Engineer: The site on this DUF952 domain-containing protein from a Bacillota bacterium mixes aromatic and other greasy side chains with acidic and basic ones. How does a 73-residue minibinder cover the first kind without burying the second unpaired?

The target is: MIYHITMPEIYEPMKEAGEYKIPTMEWEGFIHCLKRNQLLKVANGNYRDAKKIILLCIDETKVTSKVVEEDLYGMGETFVHVYGPINKEAVIRAVEWKPGKEGFTLPAGV

The starting binder is: MKTKKISREEVADLLNSGEAEPSFIPDGKRNPFVEPAKNGLYYIYIPINDDEYEELEFDDKQEFVDAVKKLKQ

Predicted complex (target, then binder):
């Protein structure tokens, strides 16, 4: 299971398109995905001012684009990169995730 | 490239509307935000302090892409 954090306004149009792709693919060539143990730091860092985010739970074995776990920027930590769109069948869950008073905590069943 | 200051609240509004996305930087502390292509213009929002960002405006896609890549180094 790999994960992607996005915003409702980005995610909602993609539900009907049958695949998920984002503007950052145009210059990076991949979608940035996370391992489960990276979720809280990214949510509470990058998305700390978000009122609500969408957590995509992705079965990497069903992803048709190339999936690579790598440390692309030499920062001492690997992340999962999907080099192309994420097909709809690979998205197992889309979880609405809201922060509590002290920030994000993992949603039920994640 | 033009620059000006904008508030954390303005960047938060852009994040919550889906117009700007966090640029991934593994340190997780104060992340830049990027807003690709709006009316032929591209934006990077770099944190100055807890409440303010510097807005960088680009009218050239390659210059914007190069600037985003430099932030990730």
């Amino acid at each position: 299971m790999i994960y992607h954090i996005t915003m409702p306004e980005i995610y909602e149009p993609m539900k009907e398109a049958g695949e998920y792709k984002i503007p950052t693919m145009e210059w990076e060539g991949f979608i940035h995905c996370l391992k489960r143990n990276q979720l809280l730091k990214v949510a509470n860092g990058n998305y700390r001012d978000a009122k609500k985010i969408i957590l995509l739970c992705i079965d990497e074995t069903k992803v048709t684009s190339k999936v690579v776990e790598e440390d692309l920027y030499g920062m001492g930590e690997t992340f999962v990169h999907v080099y192309g769109p994420i097909n709809k069948e690979a998205v197992i869950r889309a979880v609405e995730w809201k922060p509590g008073k002290e920030g994000f905590t993992l949603p039920a069943g994640v | 490239m033009k620059t000006k200051k904008i508030s954390r609240e303005e960047v938060a509004d852009l994040l919550n509307s889906g117009e700007a996305e966090p640029s991934f930087i593994p340190d997780g502390k104060r992340n830049p935000f990027v807003e690709p292509a709006k009316n032929g213009l591209y934006y990077i929002y770099i944190p100055i302090n807890d409440d303010e960002y510097e807005e960088l405006e680009f009218d050239d896609k390659q210059e914007f892409v190069d600037a985003v890549k430099k932030l990730k180094q």

Analyst: Every structure and every gain or loss in binding here is computed, with no measurement to confirm it. Each step is compared with the incumbent, the best design so far.

Engineer: Binder Ser17 grazes target Glu9, and binder Glu21 rests against target Ile10. Characterise the outcome of Ser17→Lys with Glu21→Ile.

Analyst: Predicted binding improves, making this the incumbent. Lys17 still only grazes Glu9, while Ile21 covers the target's Ile10, Pro23 and Thr24. Hydrocarbon probably suits that patch better than a carboxylate, though neither mutation is tested alone.

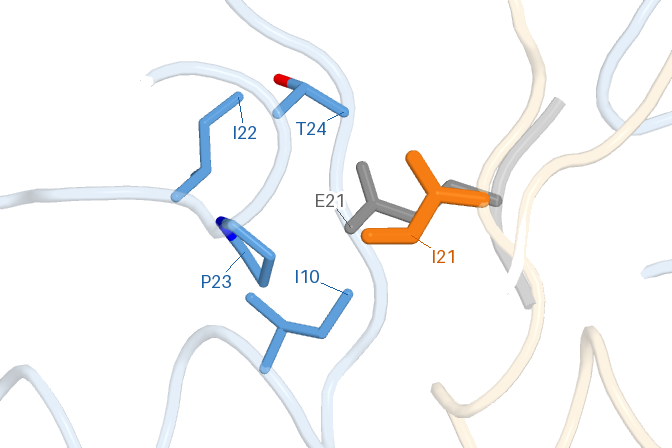
Glu21→Ile beside target Ile10, Ile22, Pro23 and Thr24, with the old side chain gray, the new one orange and target residues blue. Throughout, dashed lines are the polar contacts of just the one model drawn; the description keeps to bonds found in a majority of the models.

Engineer: Binder Lys69 brushes target Trp27. Does Lys69→Tyr leave binding intact?

Analyst: No, predicted binding is severely impaired. Tyr69 finds no lasting partner, and binder Val65 loses Trp27. The large ring may disturb the packing around that tryptophan.

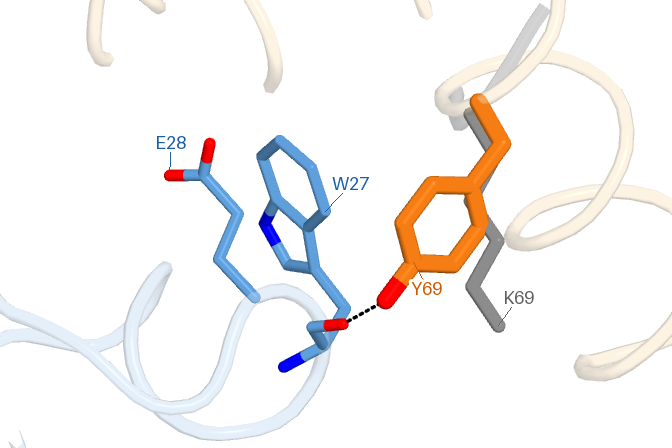
Lys69→Tyr near target Trp27 and Glu28.

Engineer: Binder Pro36, in a loop, lies against target Trp27. Tell me if Pro36→Val compromises binding.

Analyst: Yes, in the prediction it does. Val36 makes no stable contact, and binder Val68 also loses Trp27, despite gains elsewhere. A branched side chain may fit this loop poorly.

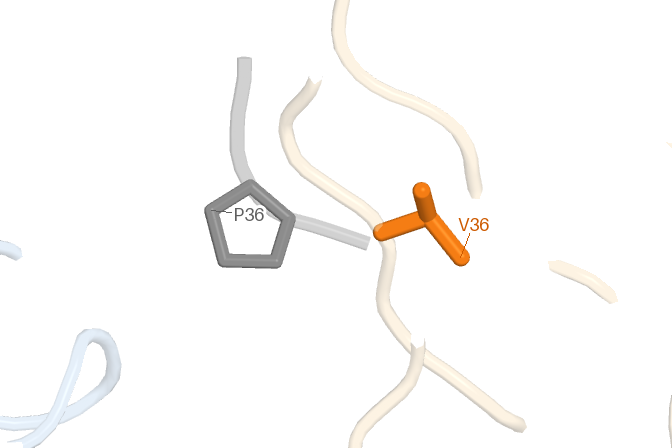
Pro36→Val, with the old binder laid onto the new pose and no target residue near enough to draw.

Engineer: Binder Ala12, in the first helix, touches target Asp49. Does Ala12→Lys improve affinity?

Analyst: No, predicted affinity is steady, so Ala12 stays. The lysine touches Asp49 without forming a salt bridge, and binder Arg8 loses its packing there, perhaps cancelling any gain.

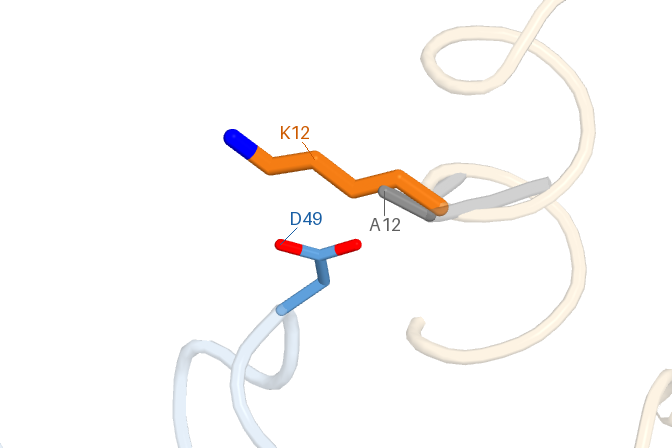
Ala12→Lys beside target Asp49.

Engineer: Binder Leu15 nestles among target Met7, Tyr47 and Ala50. What is the outcome of Leu15→Arg?

Analyst: Modelled binding is far weaker. Arg15 forms a salt bridge with Asp49 but leaves Met7 and Tyr47, the pose shifts, and binder Asn16 loses its hydrogen bond to the Asp49 backbone. An ion pair seems a poor trade for filling this hydrophobic patch.

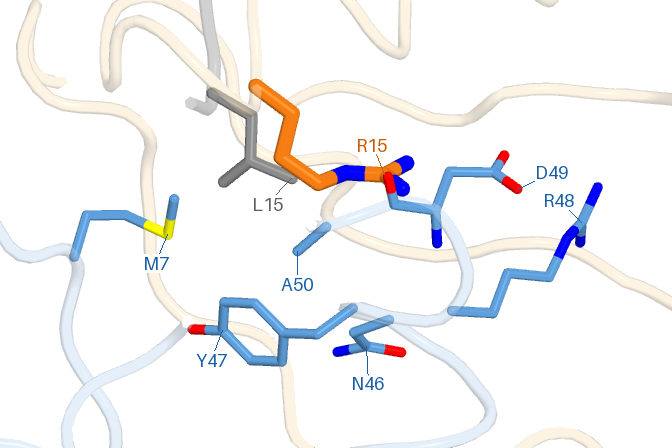
Leu15→Arg amid target Met7, Tyr47, Asp49 and Ala50.

Engineer: Binder Lys5 has no regular target contact, Val68 leans on target Trp27, and Lys69 brushes it. Does binding survive Lys5→Ile, Val68→Tyr and Lys69→His together?

Analyst: Yes, and it is predicted to improve, so all three enter the incumbent. Tyr68 lies against Trp27 and Glu28 and hydrogen-bonds to Glu28. His69 hydrogen-bonds to the Trp27 backbone, which the larger tyrosine at 69 does not manage. Ile5 stays off the interface. The new bonds plausibly help, but this step cannot divide the credit.

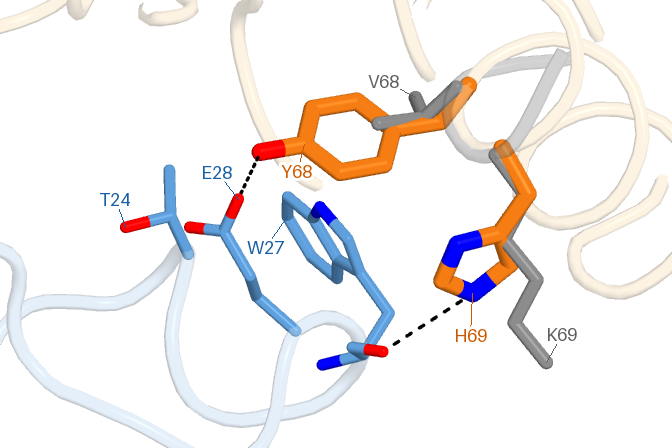
Val68→Tyr and Lys69→His beside target Thr24, Trp27 and Glu28.

Engineer: Binder Pro36 now touches target Pro23 as well as Trp27. Is Pro36→Ala damaging?

Analyst: No, predicted binding is intact, though no better, so proline stays. Ala36 only skims Trp27. Valine's problem may therefore be its shape more than the missing proline, although the surrounding binder has changed since.

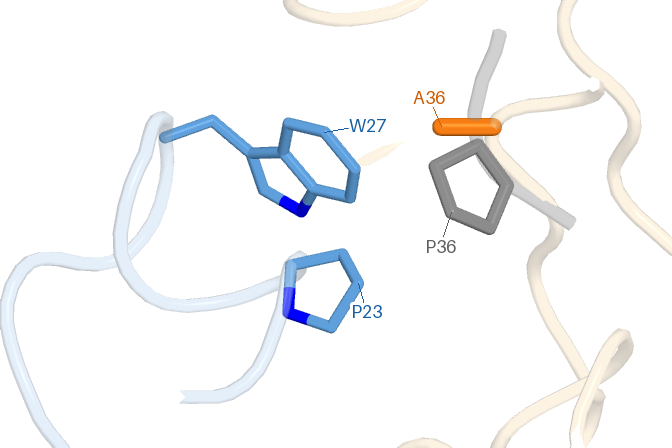
Pro36→Ala near target Pro23 and Trp27.

Engineer: Binder Lys61 forms a salt bridge with target Glu26. Does Lys61→Tyr raise affinity?

Analyst: No, computed affinity holds level, and lysine remains. Tyr61 makes only glancing contact with Glu26 and Trp27. The bridge appears dispensable, as ion pairs exposed to water often are.

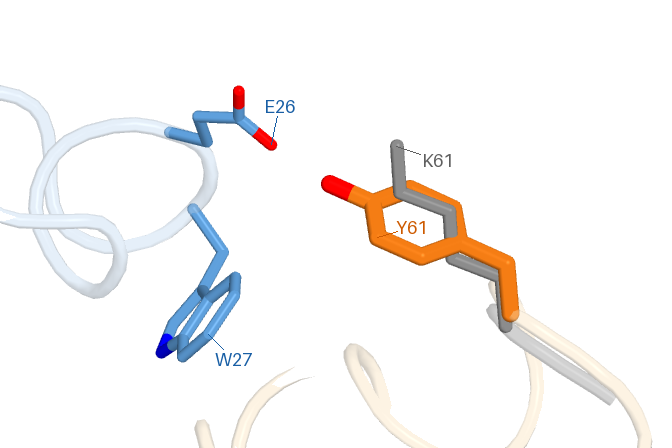
Lys61→Tyr near target Glu26 and Trp27.

Engineer: Binder Pro32, in a strand, makes no consistent target contact. Characterise Pro32→Phe.

Analyst: Predicted binding improves, and Phe32 is carried forward. It has no consistent contact either, but binder Phe24 trades the target's His32, Val42 and Asn46 for Tyr73 and Met75, and binder His69 settles against Trp27. The effect looks indirect, perhaps because proline lacks the backbone NH that strands use for pairing.

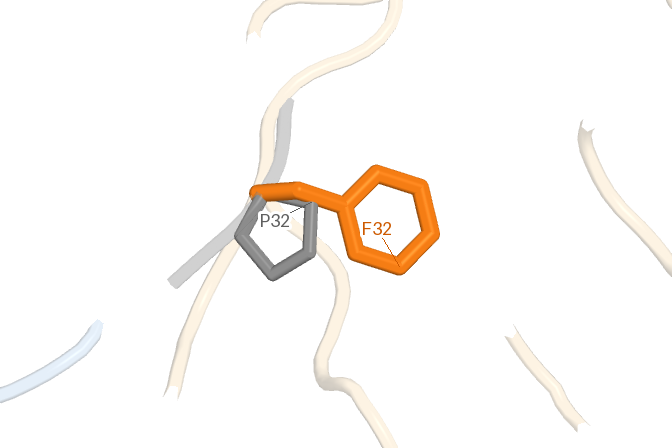
Pro32→Phe, with no target residue near enough to draw.

Engineer: Binder Tyr68 covers target Trp27 and Glu28 and hydrogen-bonds to the latter. Does reverting it, Tyr68→Val, leave binding intact?

Analyst: No, predicted binding is impaired. Val68 hardly reaches Trp27, the Glu28 bond is gone, and His69 loses its packing on Trp27. This isolates the tyrosine's contribution, which likely comes from both ring and hydroxyl.

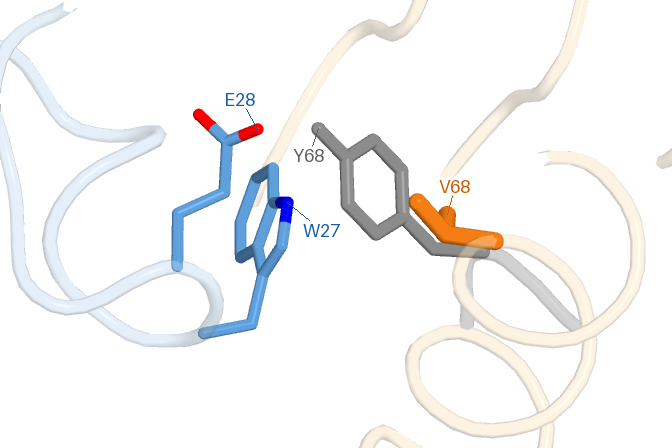
Tyr68→Val beside target Trp27 and Glu28.

Engineer: Binder Leu15 touches target Met7, Tyr47 and Ala50. Binder Asn16 hydrogen-bonds to the backbone of Asp49 and Lys51, and binder Ile21 spans target Ile10, Ile22, Pro23 and Thr24. Tell me if Leu15→Tyr, Asn16→Asp and Ile21→Leu together compromise binding.

Analyst: Yes, predicted binding falls sharply. Tyr15 keeps leucine's partners and adds a hydrogen bond to the Asn46 backbone. Asp16 gains a salt bridge with Lys51 but loses the backbone bonds, and Leu21 loses Ile22 and Thr24. Aspartate cannot donate hydrogen bonds as asparagine does, which may matter, but no single mutation can be blamed.

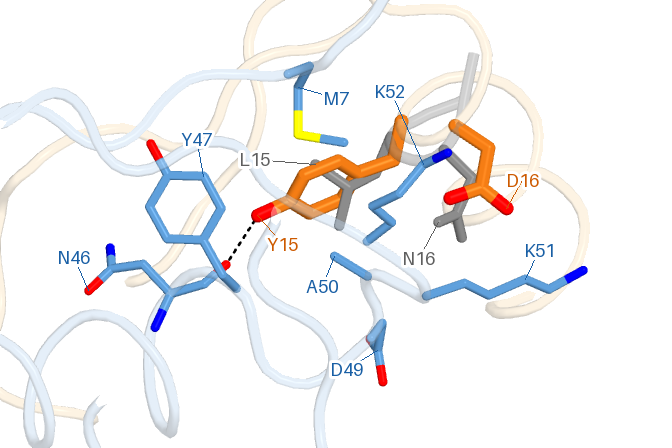
Leu15→Tyr and Asn16→Asp amid target Met7, Asn46, Tyr47, Asp49, Ala50 and Lys51.

Engineer: Binder Phe24 rests on target Tyr73 and Met75. Does Phe24→Leu improve affinity?

Analyst: No, predicted affinity is about the same, and phenylalanine stays. Leu24 meets target Phe79 instead, suggesting this region offers a greasy side chain more than one resting place.

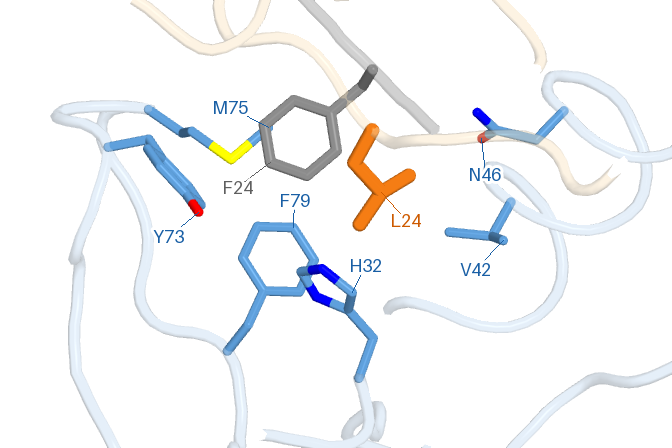
Phe24→Leu among target His32, Tyr73, Met75 and Phe79.

Engineer: Binder Tyr68 holds target Trp27 and Glu28, while binder Lys72 lies along target Tyr73. What comes of Tyr68→Val with Lys72→Phe?

Analyst: Modelled binding weakens. Val68 again gives up Glu28 and most contact with Trp27. Phe72 keeps Tyr73, but binder Phe24 and Pro26 lose it. Since Val68 is harmful alone, we learn only that Phe72 does not rescue it.

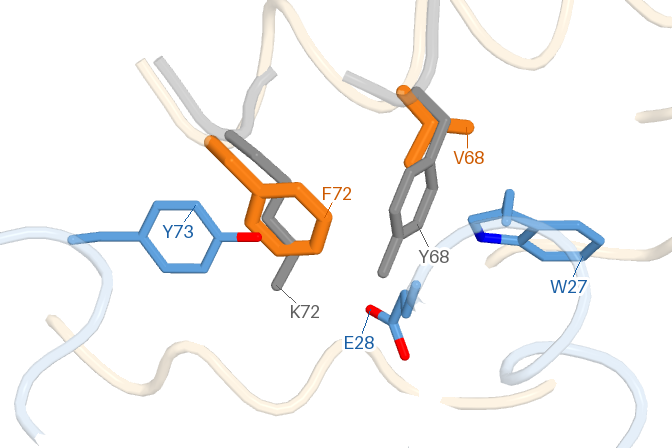
Tyr68→Val and Lys72→Phe near target Trp27, Glu28 and Tyr73.

Engineer: Binder Asn31 touches and hydrogen-bonds to target Asn46. Does Asn31→Thr preserve binding?

Analyst: Yes, and the prediction improves, giving a new incumbent. Thr31 makes the same contacts, so they do not explain the gain. Threonine's preference for strands might.

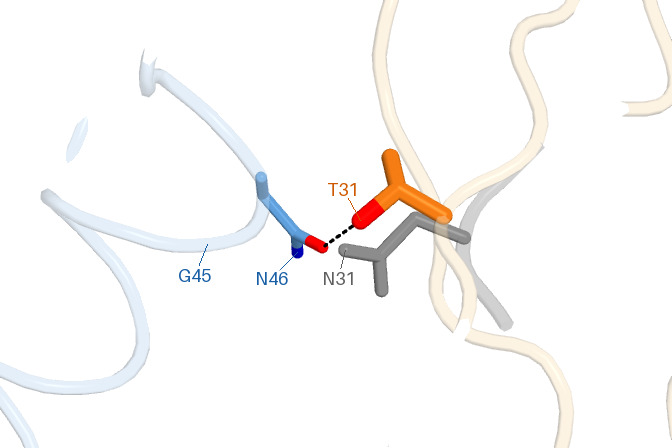
Asn31→Thr beside target Gly45 and Asn46.

Engineer: Binder Lys72 still lies along target Tyr73. Tell me whether Lys72→Glu harms binding.

Analyst: Yes, predicted binding suffers. Glu72 hydrogen-bonds to Tyr73 but sits close to target Glu28, and binder Phe24 loses Tyr73 and Met75. Repulsion between the acids is a likely cause.

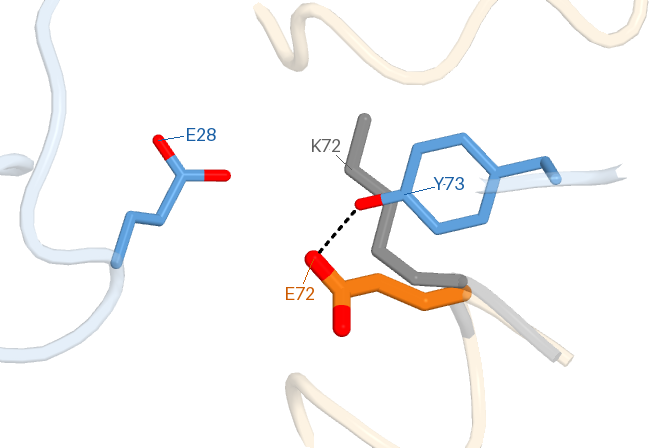
Lys72→Glu near target Glu28 and Tyr73.

Engineer: Binder Asp50, in a loop, just reaches target Arg48. Does Asp50→Glu improve affinity?

Analyst: No, expected affinity is steady, and aspartate stays. The longer glutamate forms a salt bridge with Arg48, but loop flexibility and competing water may offset it.

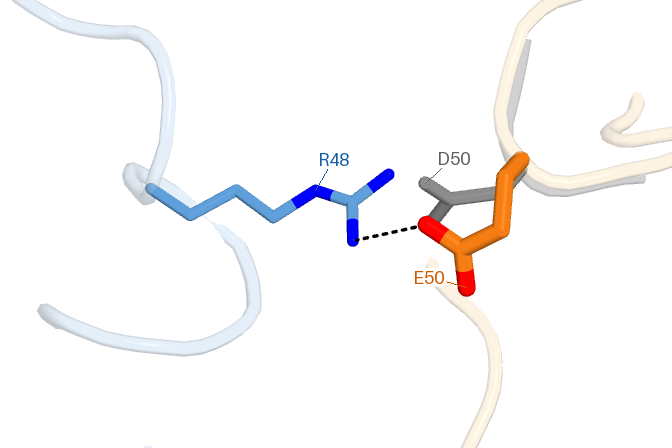
Asp50→Glu beside target Arg48.

Engineer: Which design comes out best overall?

Analyst: The one carrying Lys5→Ile, Ser17→Lys, Glu21→Ile, Asn31→Thr, Pro32→Phe, Val68→Tyr and Lys69→His. It is predicted to bind far better than the start, with a confidently modelled interface.

Its sequence is: MKTKIISREEVADLLNKGEAIPSFIPDGKRTFFVEPAKNGLYYIYIPINDDEYEELEFDDKQEFVDAYHKLKQ

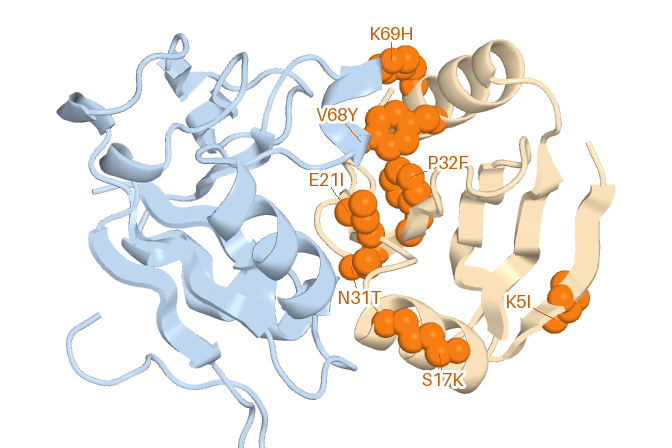
The whole final complex, with the target pale blue, the binder pale orange and side chains that differ from the start as orange spheres.

Engineer: What does this target want from a binder?

Analyst: The predictions favor surrounding target Trp27 with binder Val34, Pro36, Phe64, Val65, Tyr68 and His69, with the tyrosine also hydrogen-bonding to Glu28. They favor Leu15 against target Met7, Tyr47 and Ala50. Asn16 on the Asp49 and Lys51 backbone and Ile21 on the patch from Ile10 to Thr24 also look useful, though they change only alongside other mutations. Binder position 24 accepts phenylalanine or leucine, 31 prefers threonine to asparagine against target Asn46, and 32 prefers phenylalanine to proline.

They disfavor arginine at binder position 15, valine at 36 or 68, tyrosine at 69 and glutamate at 72. Adding a salt bridge at 50 or removing one at 61 changes little, so close packing and well-placed hydrogen bonds appear to count for more than extra ion pairs.